A nanobody against a CdiI immunity protein domain

Our target was a CdiI immunity protein domain-containing protein from Pseudomonadota. The site spanned a set of strands and the helices and loops beside them, and the binder was a nanobody of 121 residues.

Here is the target sequence: MDLIFTKDFFQSGSNRFGVLFHESSGYENFGWLADFLMDDGGVGVKHLLEMSETLLKEILEEVPNGSEVEQYREHFGVIVGKEMTKIDSLLTDEIVVVMPTEIVIKKLKECIEFIKNNYADEL

And here is the starting nanobody: QWQLVESGGGLVQAGGSLRLSCTASGFTFPIVYMGWYRQTAGNEREWVALIYSGGGTMYADSVKGRFTISRDNAKNTVYLQMNSLKPEDTAVYYCTAVTLDRDTGKVTQYWGQGTPVTVSS

Backbone model:
């Protein structure tokens, strides 16, 4: 099961960045990660890329040293440890999923690459 | 007195199959997922597959299409069906269970003893 990055979130031709997940996965798989990755606070894809690149940089620099890295967006946050990452819903104040950090790193890199490749004129 | 009881490893020729199993018992907090890591000599453990209590699955890219993780609903038992085995799948396979204490947010990862798998060329 995997994430799908798209320019047509909600409707064909919208040019709106979004992250979808396969319905058979449910939110306990990729759904919560998808929601975090596309959480731009209503600002737009340039801001989303800046937040995503900042997060990736902090993860790669700090997590190997034993630190946890946190980033909170408008509706979701992450707490990234060496082995495990927690995704937090700011709406419910609950940890909604736990997953291996290597999955988060991989999907964050894919998200950044998609935005750069498909939204270059807006960056 | 939590337990993770693994079985099913062994020696197999390349192209063959093995099925691993792991049964969880005695955990104080709810298990949010179970899964498998593997480790070769001199390397860190690498993630292989997981299955959430709700049934959703994830796989490392190196095993997608060849390995299948499944769960027996009643028994807290997970299975890893390993098909089309390659010599590079040779490792000690560790069952893992992950719990979340929702009151504190504490995540704890538990490990089995490990099950050797050798794939000969």

Numbering runs sequentially along each chain, without an antibody scheme. All the structures and binding effects came from computation, and none was measured. Each round mutated the best design so far, which I'll call the parent.

1. Relative to the starting design, aspartate in place of Gly54 and arginine in place of Gly105 strengthened the predicted association with the target. In CDR3, Arg105 kept glycine's backbone hydrogen bond to target Lys86, added salt bridges to target Asp88 and Asp93, and lay against target Ile95. In CDR2, Asp54 lost a backbone hydrogen bond to target Glu28 and put a like charge beside it. The contacts suggest that arginine supplied the gain, though neither mutation was tested alone. Both were carried forward.

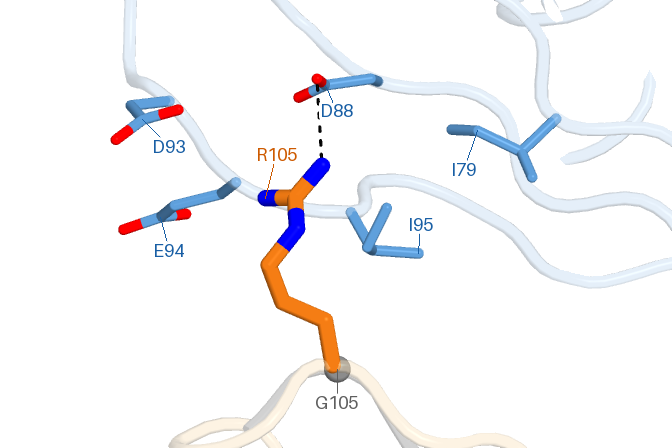
Arginine in place of Gly105 near target Asp88, Asp93 and Ile95, with the old residue gray, the new orange and the target blue. Throughout, dashed lines are the polar contacts of just the one model drawn; the description keeps to bonds found in a majority of the models.

2. As a variant of this parent, the design with leucine in place of both Tyr52 and Gly55 was a far weaker predicted binder. In CDR2, Tyr52 had rested on target Asn29 and Val97 and hydrogen-bonded to the backbone of target Val98, while Gly55 had no lasting contact. Leucine's side chain cannot make that bond, but the variant could not be placed reliably, so this explanation is an inference.

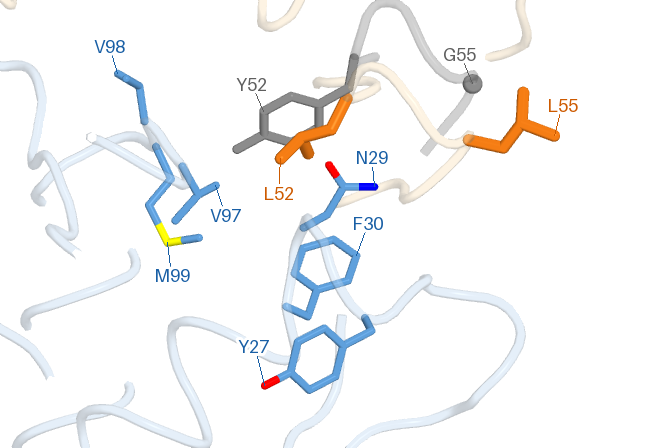
Leucine in place of both Tyr52 and Gly55, with target Asn29, Val97 and Val98.

3. So here was the deal with lysine in place of Tyr33 and tryptophan in place of Gly55: predicted binding was much worse. Tyr33, in CDR1, had covered target Met84, Val98 and Pro100. No dependable complex emerged, but a charge would plausibly sit badly on that nonpolar patch, and tryptophan may have strained CDR2.

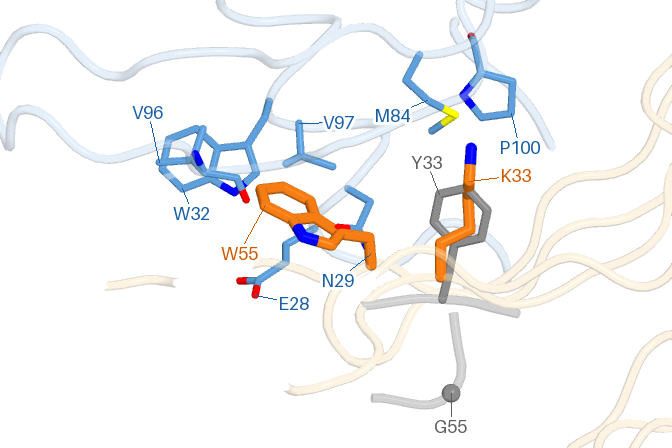
Lysine in place of Tyr33 and tryptophan in place of Gly55, overlaid on the parent's pose, with target Asn29, Met84 and Pro100.

4. Carrying glutamine in place of Asp54 and serine in place of Gly55, the nanobody was predicted to bind more weakly than the parent. Glutamine removed the like charge near target Glu28 but found no steady partner, and serine only grazed target Asn29. These contacts don't explain the loss. Perhaps the loop needed glycine's backbone freedom.

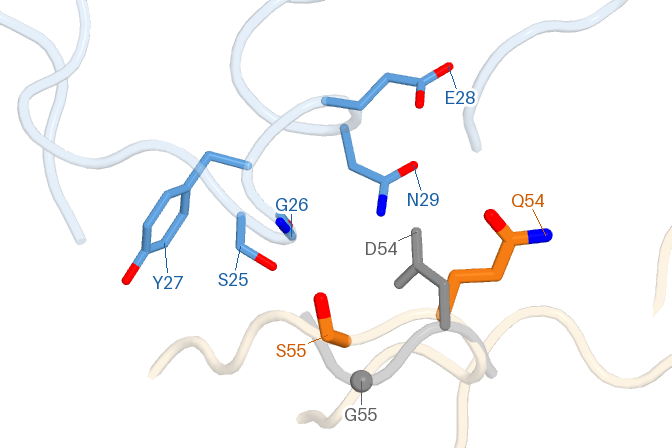
Glutamine in place of Asp54 and serine in place of Gly55, with target Glu28 and Asn29.

5. From what the predictions said, glutamate in place of Tyr52 and isoleucine in place of Gly55 likely diminished binding greatly. The bound arrangement became uncertain. Glutamate probably could not replace the ring against target Asn29 and Val97, and branched isoleucine may have restricted the loop.

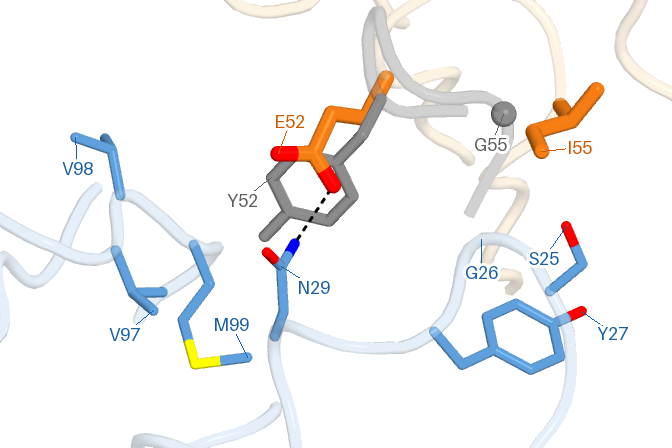
Glutamate in place of Tyr52 and isoleucine in place of Gly55, with target Asn29, Val97 and Val98.

6. The computed result for arginine in place of Tyr33 and serine in place of Arg102 was severely impaired binding, with no trustworthy structure. Position 33 again offered a charge to the target's nonpolar patch. In CDR3, Arg102 had hydrogen-bonded to the backbone of target Ile95, which serine was probably too short to reach.

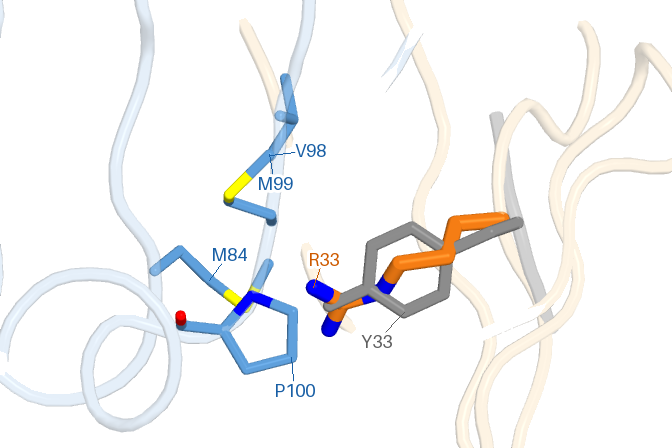
Arginine in place of Tyr33, overlaid on the parent's pose, with target Met84, Val98 and Pro100.

7. Relative to the parent, arginine in place of Tyr52 and histidine in place of Thr57 sharply weakened the predicted association, leaving the geometry unresolved. Thr57 had only brushed target Gly26, so I suspect that losing the tyrosine's packing and hydrogen bond mattered more.

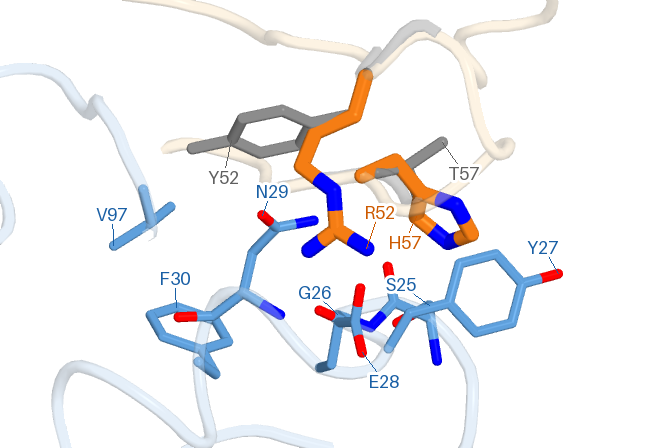
Arginine in place of Tyr52 and histidine in place of Thr57, overlaid on the parent's pose, with target Gly26, Asn29 and Val97.

8. The variant with tyrosine in place of the binder's Val98 and tryptophan in place of Val107 was a much weaker predicted binder. Both CDR3 valines had touched target Met84, and Val107 had also met target Lys86 and Val98. Two large rings may have overfilled that space, though there was no reliable complex to show it.

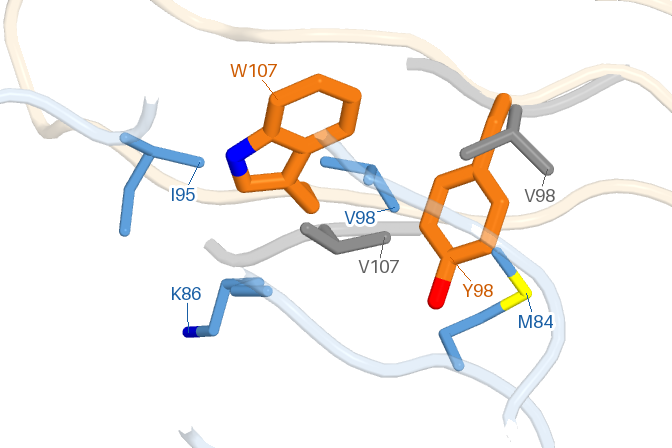
Tyrosine in place of binder Val98 and tryptophan in place of Val107, overlaid on the parent's pose, with target Met84, Lys86 and Val98.

9. Here was the story with phenylalanine in place of Gly56 and alanine in place of Thr57: predicted binding was worse. Where glycine had no steady contact, the ring spread over target Gly26, Tyr27, Asn29 and Phe30, while alanine lost threonine's light touch on target Gly26. So added contact did not ensure a gain, possibly because CDR2 paid for it in strain.

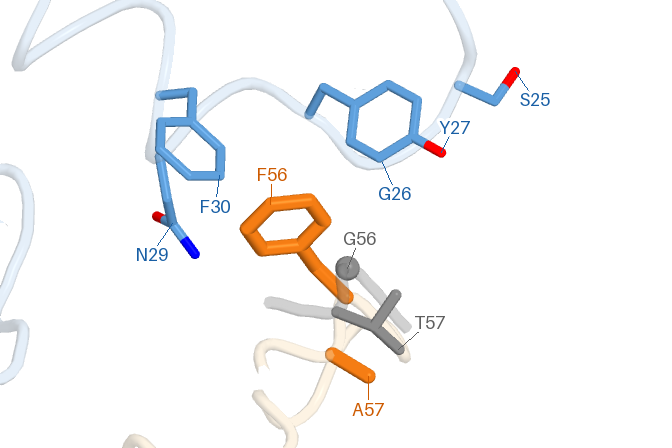
Phenylalanine in place of Gly56 and alanine in place of Thr57, with target Gly26, Tyr27, Asn29 and Phe30.

10. Carrying glycine in place of Asp54 and leucine in place of Met58, the nanobody was expected to be a weaker binder than the parent. Glycine removed the charge near target Glu28, and leucine met target Asn29, Phe30 and Ile103, as methionine had. The contacts leave this loss unexplained, although flexible methionine may have fitted those helical residues better.

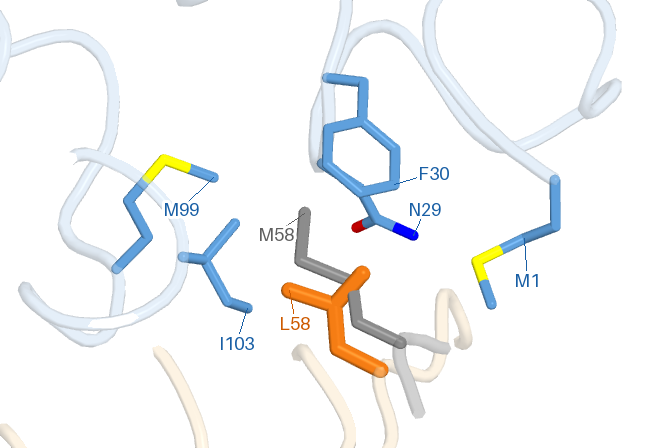
Leucine in place of Met58, with target Asn29, Phe30 and Ile103.

11. Going by the predictions, tryptophan in place of Met58 and methionine in place of Arg105 likely diminished binding a great deal. Tryptophan kept target Phe30 and Ile103 but lost Asn29, and the binder's Trp47 parted from target Glu102. Met105 lay against target Glu94 and Ile95, without the salt bridges or the backbone bond to target Lys86. Both crowding and lost charge pairing may have contributed.

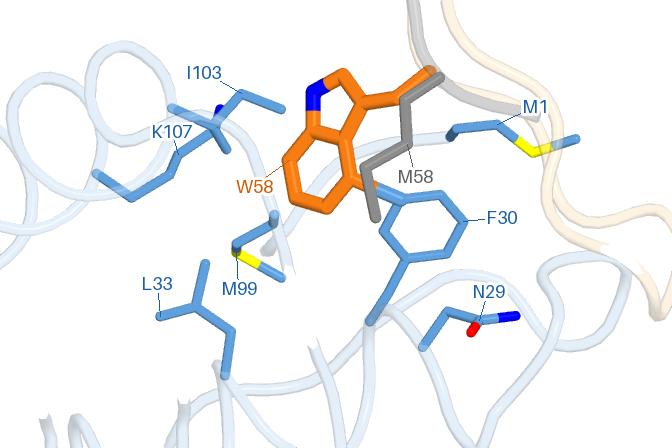
Tryptophan in place of Met58, with target Asn29, Phe30 and Ile103.

12. The computed result for glutamate in place of Asp54 and valine in place of Thr57 was essentially unaltered binding, and the parent stayed. Neither new residue held a target contact. The like charge near target Glu28 and the touch on target Gly26 both disappeared, suggesting that they mattered little or offset each other.

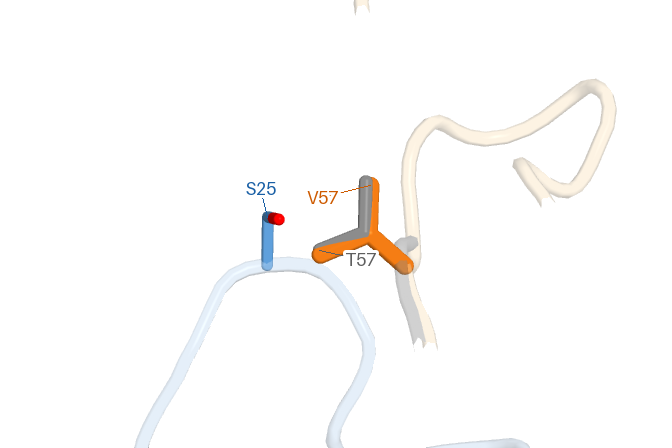
Valine in place of Thr57, with target Ser25.

13. Relative to the parent, arginine in place of Asp54 and serine in place of Arg102 weakened the predicted association. The binder's Arg54 and Tyr52 now leaned on target Glu28, and Thr57 gained a backbone hydrogen bond to target Asn29. Serine, however, lost the bond to the backbone of target Ile95, which may have outweighed those additions.

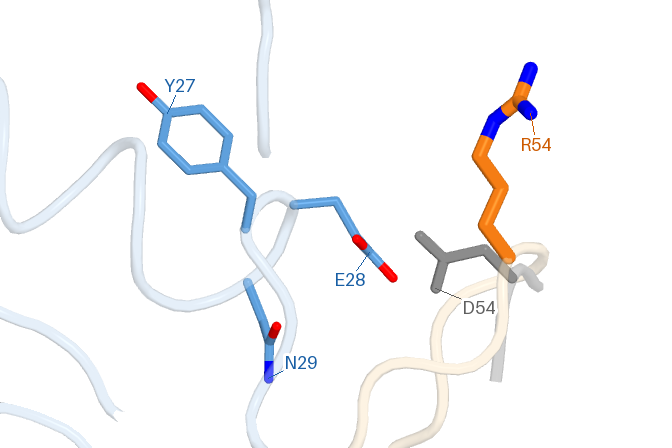
Arginine in place of Asp54, with target Tyr27, Glu28 and Asn29.

14. The variant with isoleucine in place of Gly56 and tyrosine in place of Val107 was a weaker predicted binder. Isoleucine reached target Tyr27, tyrosine added target Ile95 to valine's contacts, and the binder's Tyr37 and Trp111 engaged target Glu83. But Leu100 left target Ile95, and Arg105 lost its bonds to target Lys86 and Asp88. The larger ring seems to have displaced its CDR3 neighbours.

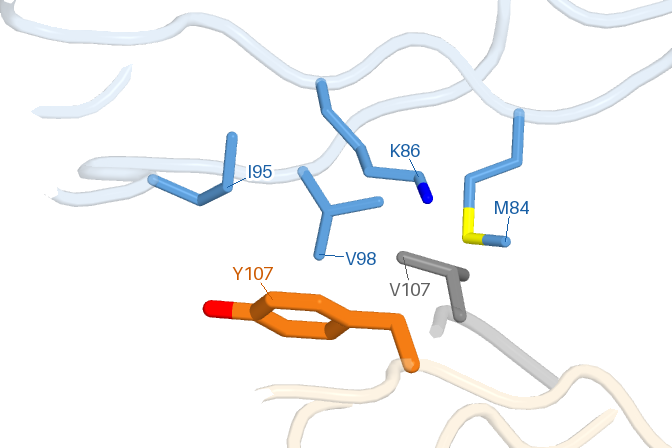
Tyrosine in place of Val107, with target Met84, Lys86, Ile95 and Val98.

15. So here was the deal with phenylalanine in place of Tyr33 and lysine in place of Arg105: predicted binding was better. Phenylalanine still covered target Met84, Val98 and Pro100, a patch that may prefer a ring without a hydroxyl. Lysine lost the salt bridge to target Asp88, kept the contacts with target Lys86, Asp93 and Ile95, and added a hydrogen bond to that Asp93's backbone. Either mutation could have supplied the gain, and both entered the new parent.

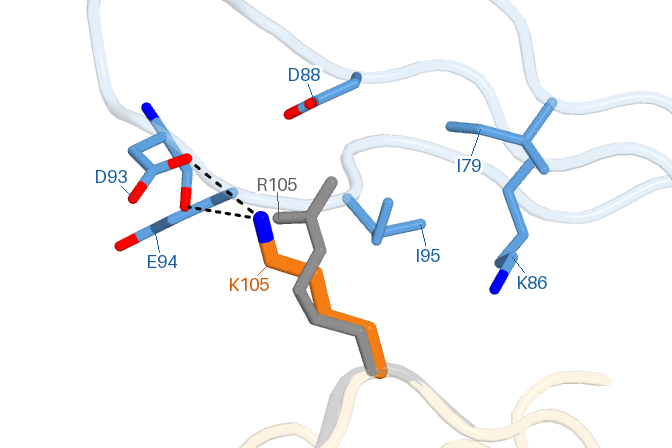
Lysine in place of Arg105, with target Lys86, Asp88, Asp93 and Ile95.

16. Carrying histidine in place of Leu50 and proline in place of Gly56, the nanobody was predicted to bind more weakly than that parent. In CDR2, histidine still met target Pro100, while position 56 traded a faint contact with target Gly26 for one with Asn29. A polar ring may have suited the target's proline less well, or the new proline may have stiffened the loop.

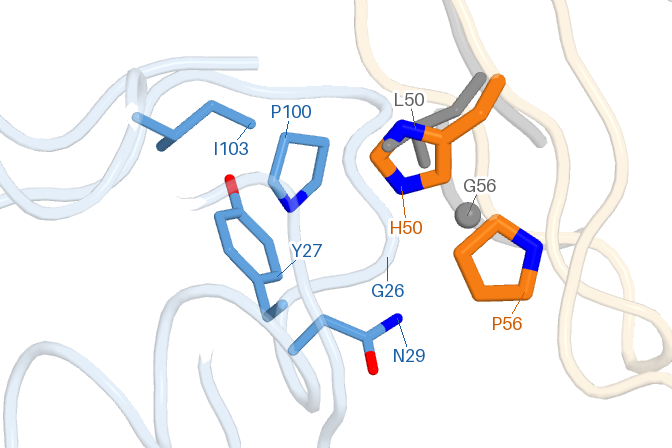
Histidine in place of Leu50 and proline in place of Gly56, with target Gly26, Asn29 and Pro100.

The best design was the one from round 15, differing from the start by Phe33, Asp54 and Lys105. Its predicted binding ranked far above the start's, with moderate confidence in the interface.

Here is its sequence: QWQLVESGGGLVQAGGSLRLSCTASGFTFPIVFMGWYRQTAGNEREWVALIYSDGGTMYADSVKGRFTISRDNAKNTVYLQMNSLKPEDTAVYYCTAVTLDRDTKKVTQYWGQGTPVTVSS

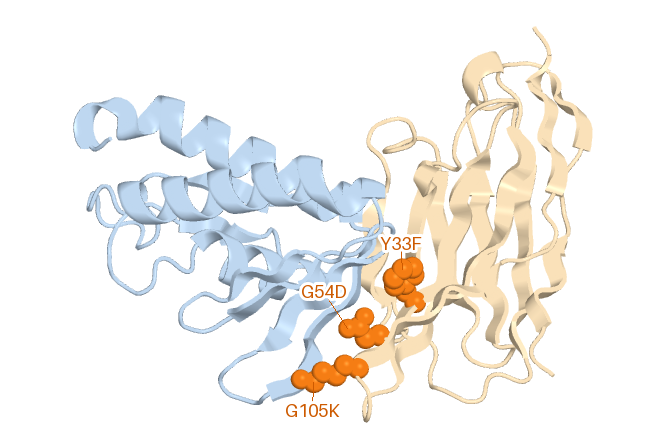
The whole final complex, with the target pale blue, the binder pale orange and the side chains that differ from the start as orange spheres.

So what did this target want? Because mutations came in pairs, preferences at single positions remain inferences. The predictions favored a nonpolar centre: an aromatic ring at binder position 33 over target Met84, Val98 and Pro100, leucine at binder position 50, and compact valines at 98 and 107. In CDR2, they also favored Tyr52 bonding to the target's backbone and Met58 against target Phe30 and Ile103. In CDR3, they favored Arg102 reaching the backbone of target Ile95 and a positive side chain at 105 facing target Asp93. The binder's Trp47, Leu100 and Asp61, the last paired with target Lys106, also made contacts but were never varied.

Binder position 54 tolerated an acid despite nearby target Glu28. What the predictions argued against, in the binder, was a positive charge at 33, replacing Tyr52, bulky rings at 58, 98 or 107, and giving up the glycines at 55 and 56, even for extra contact.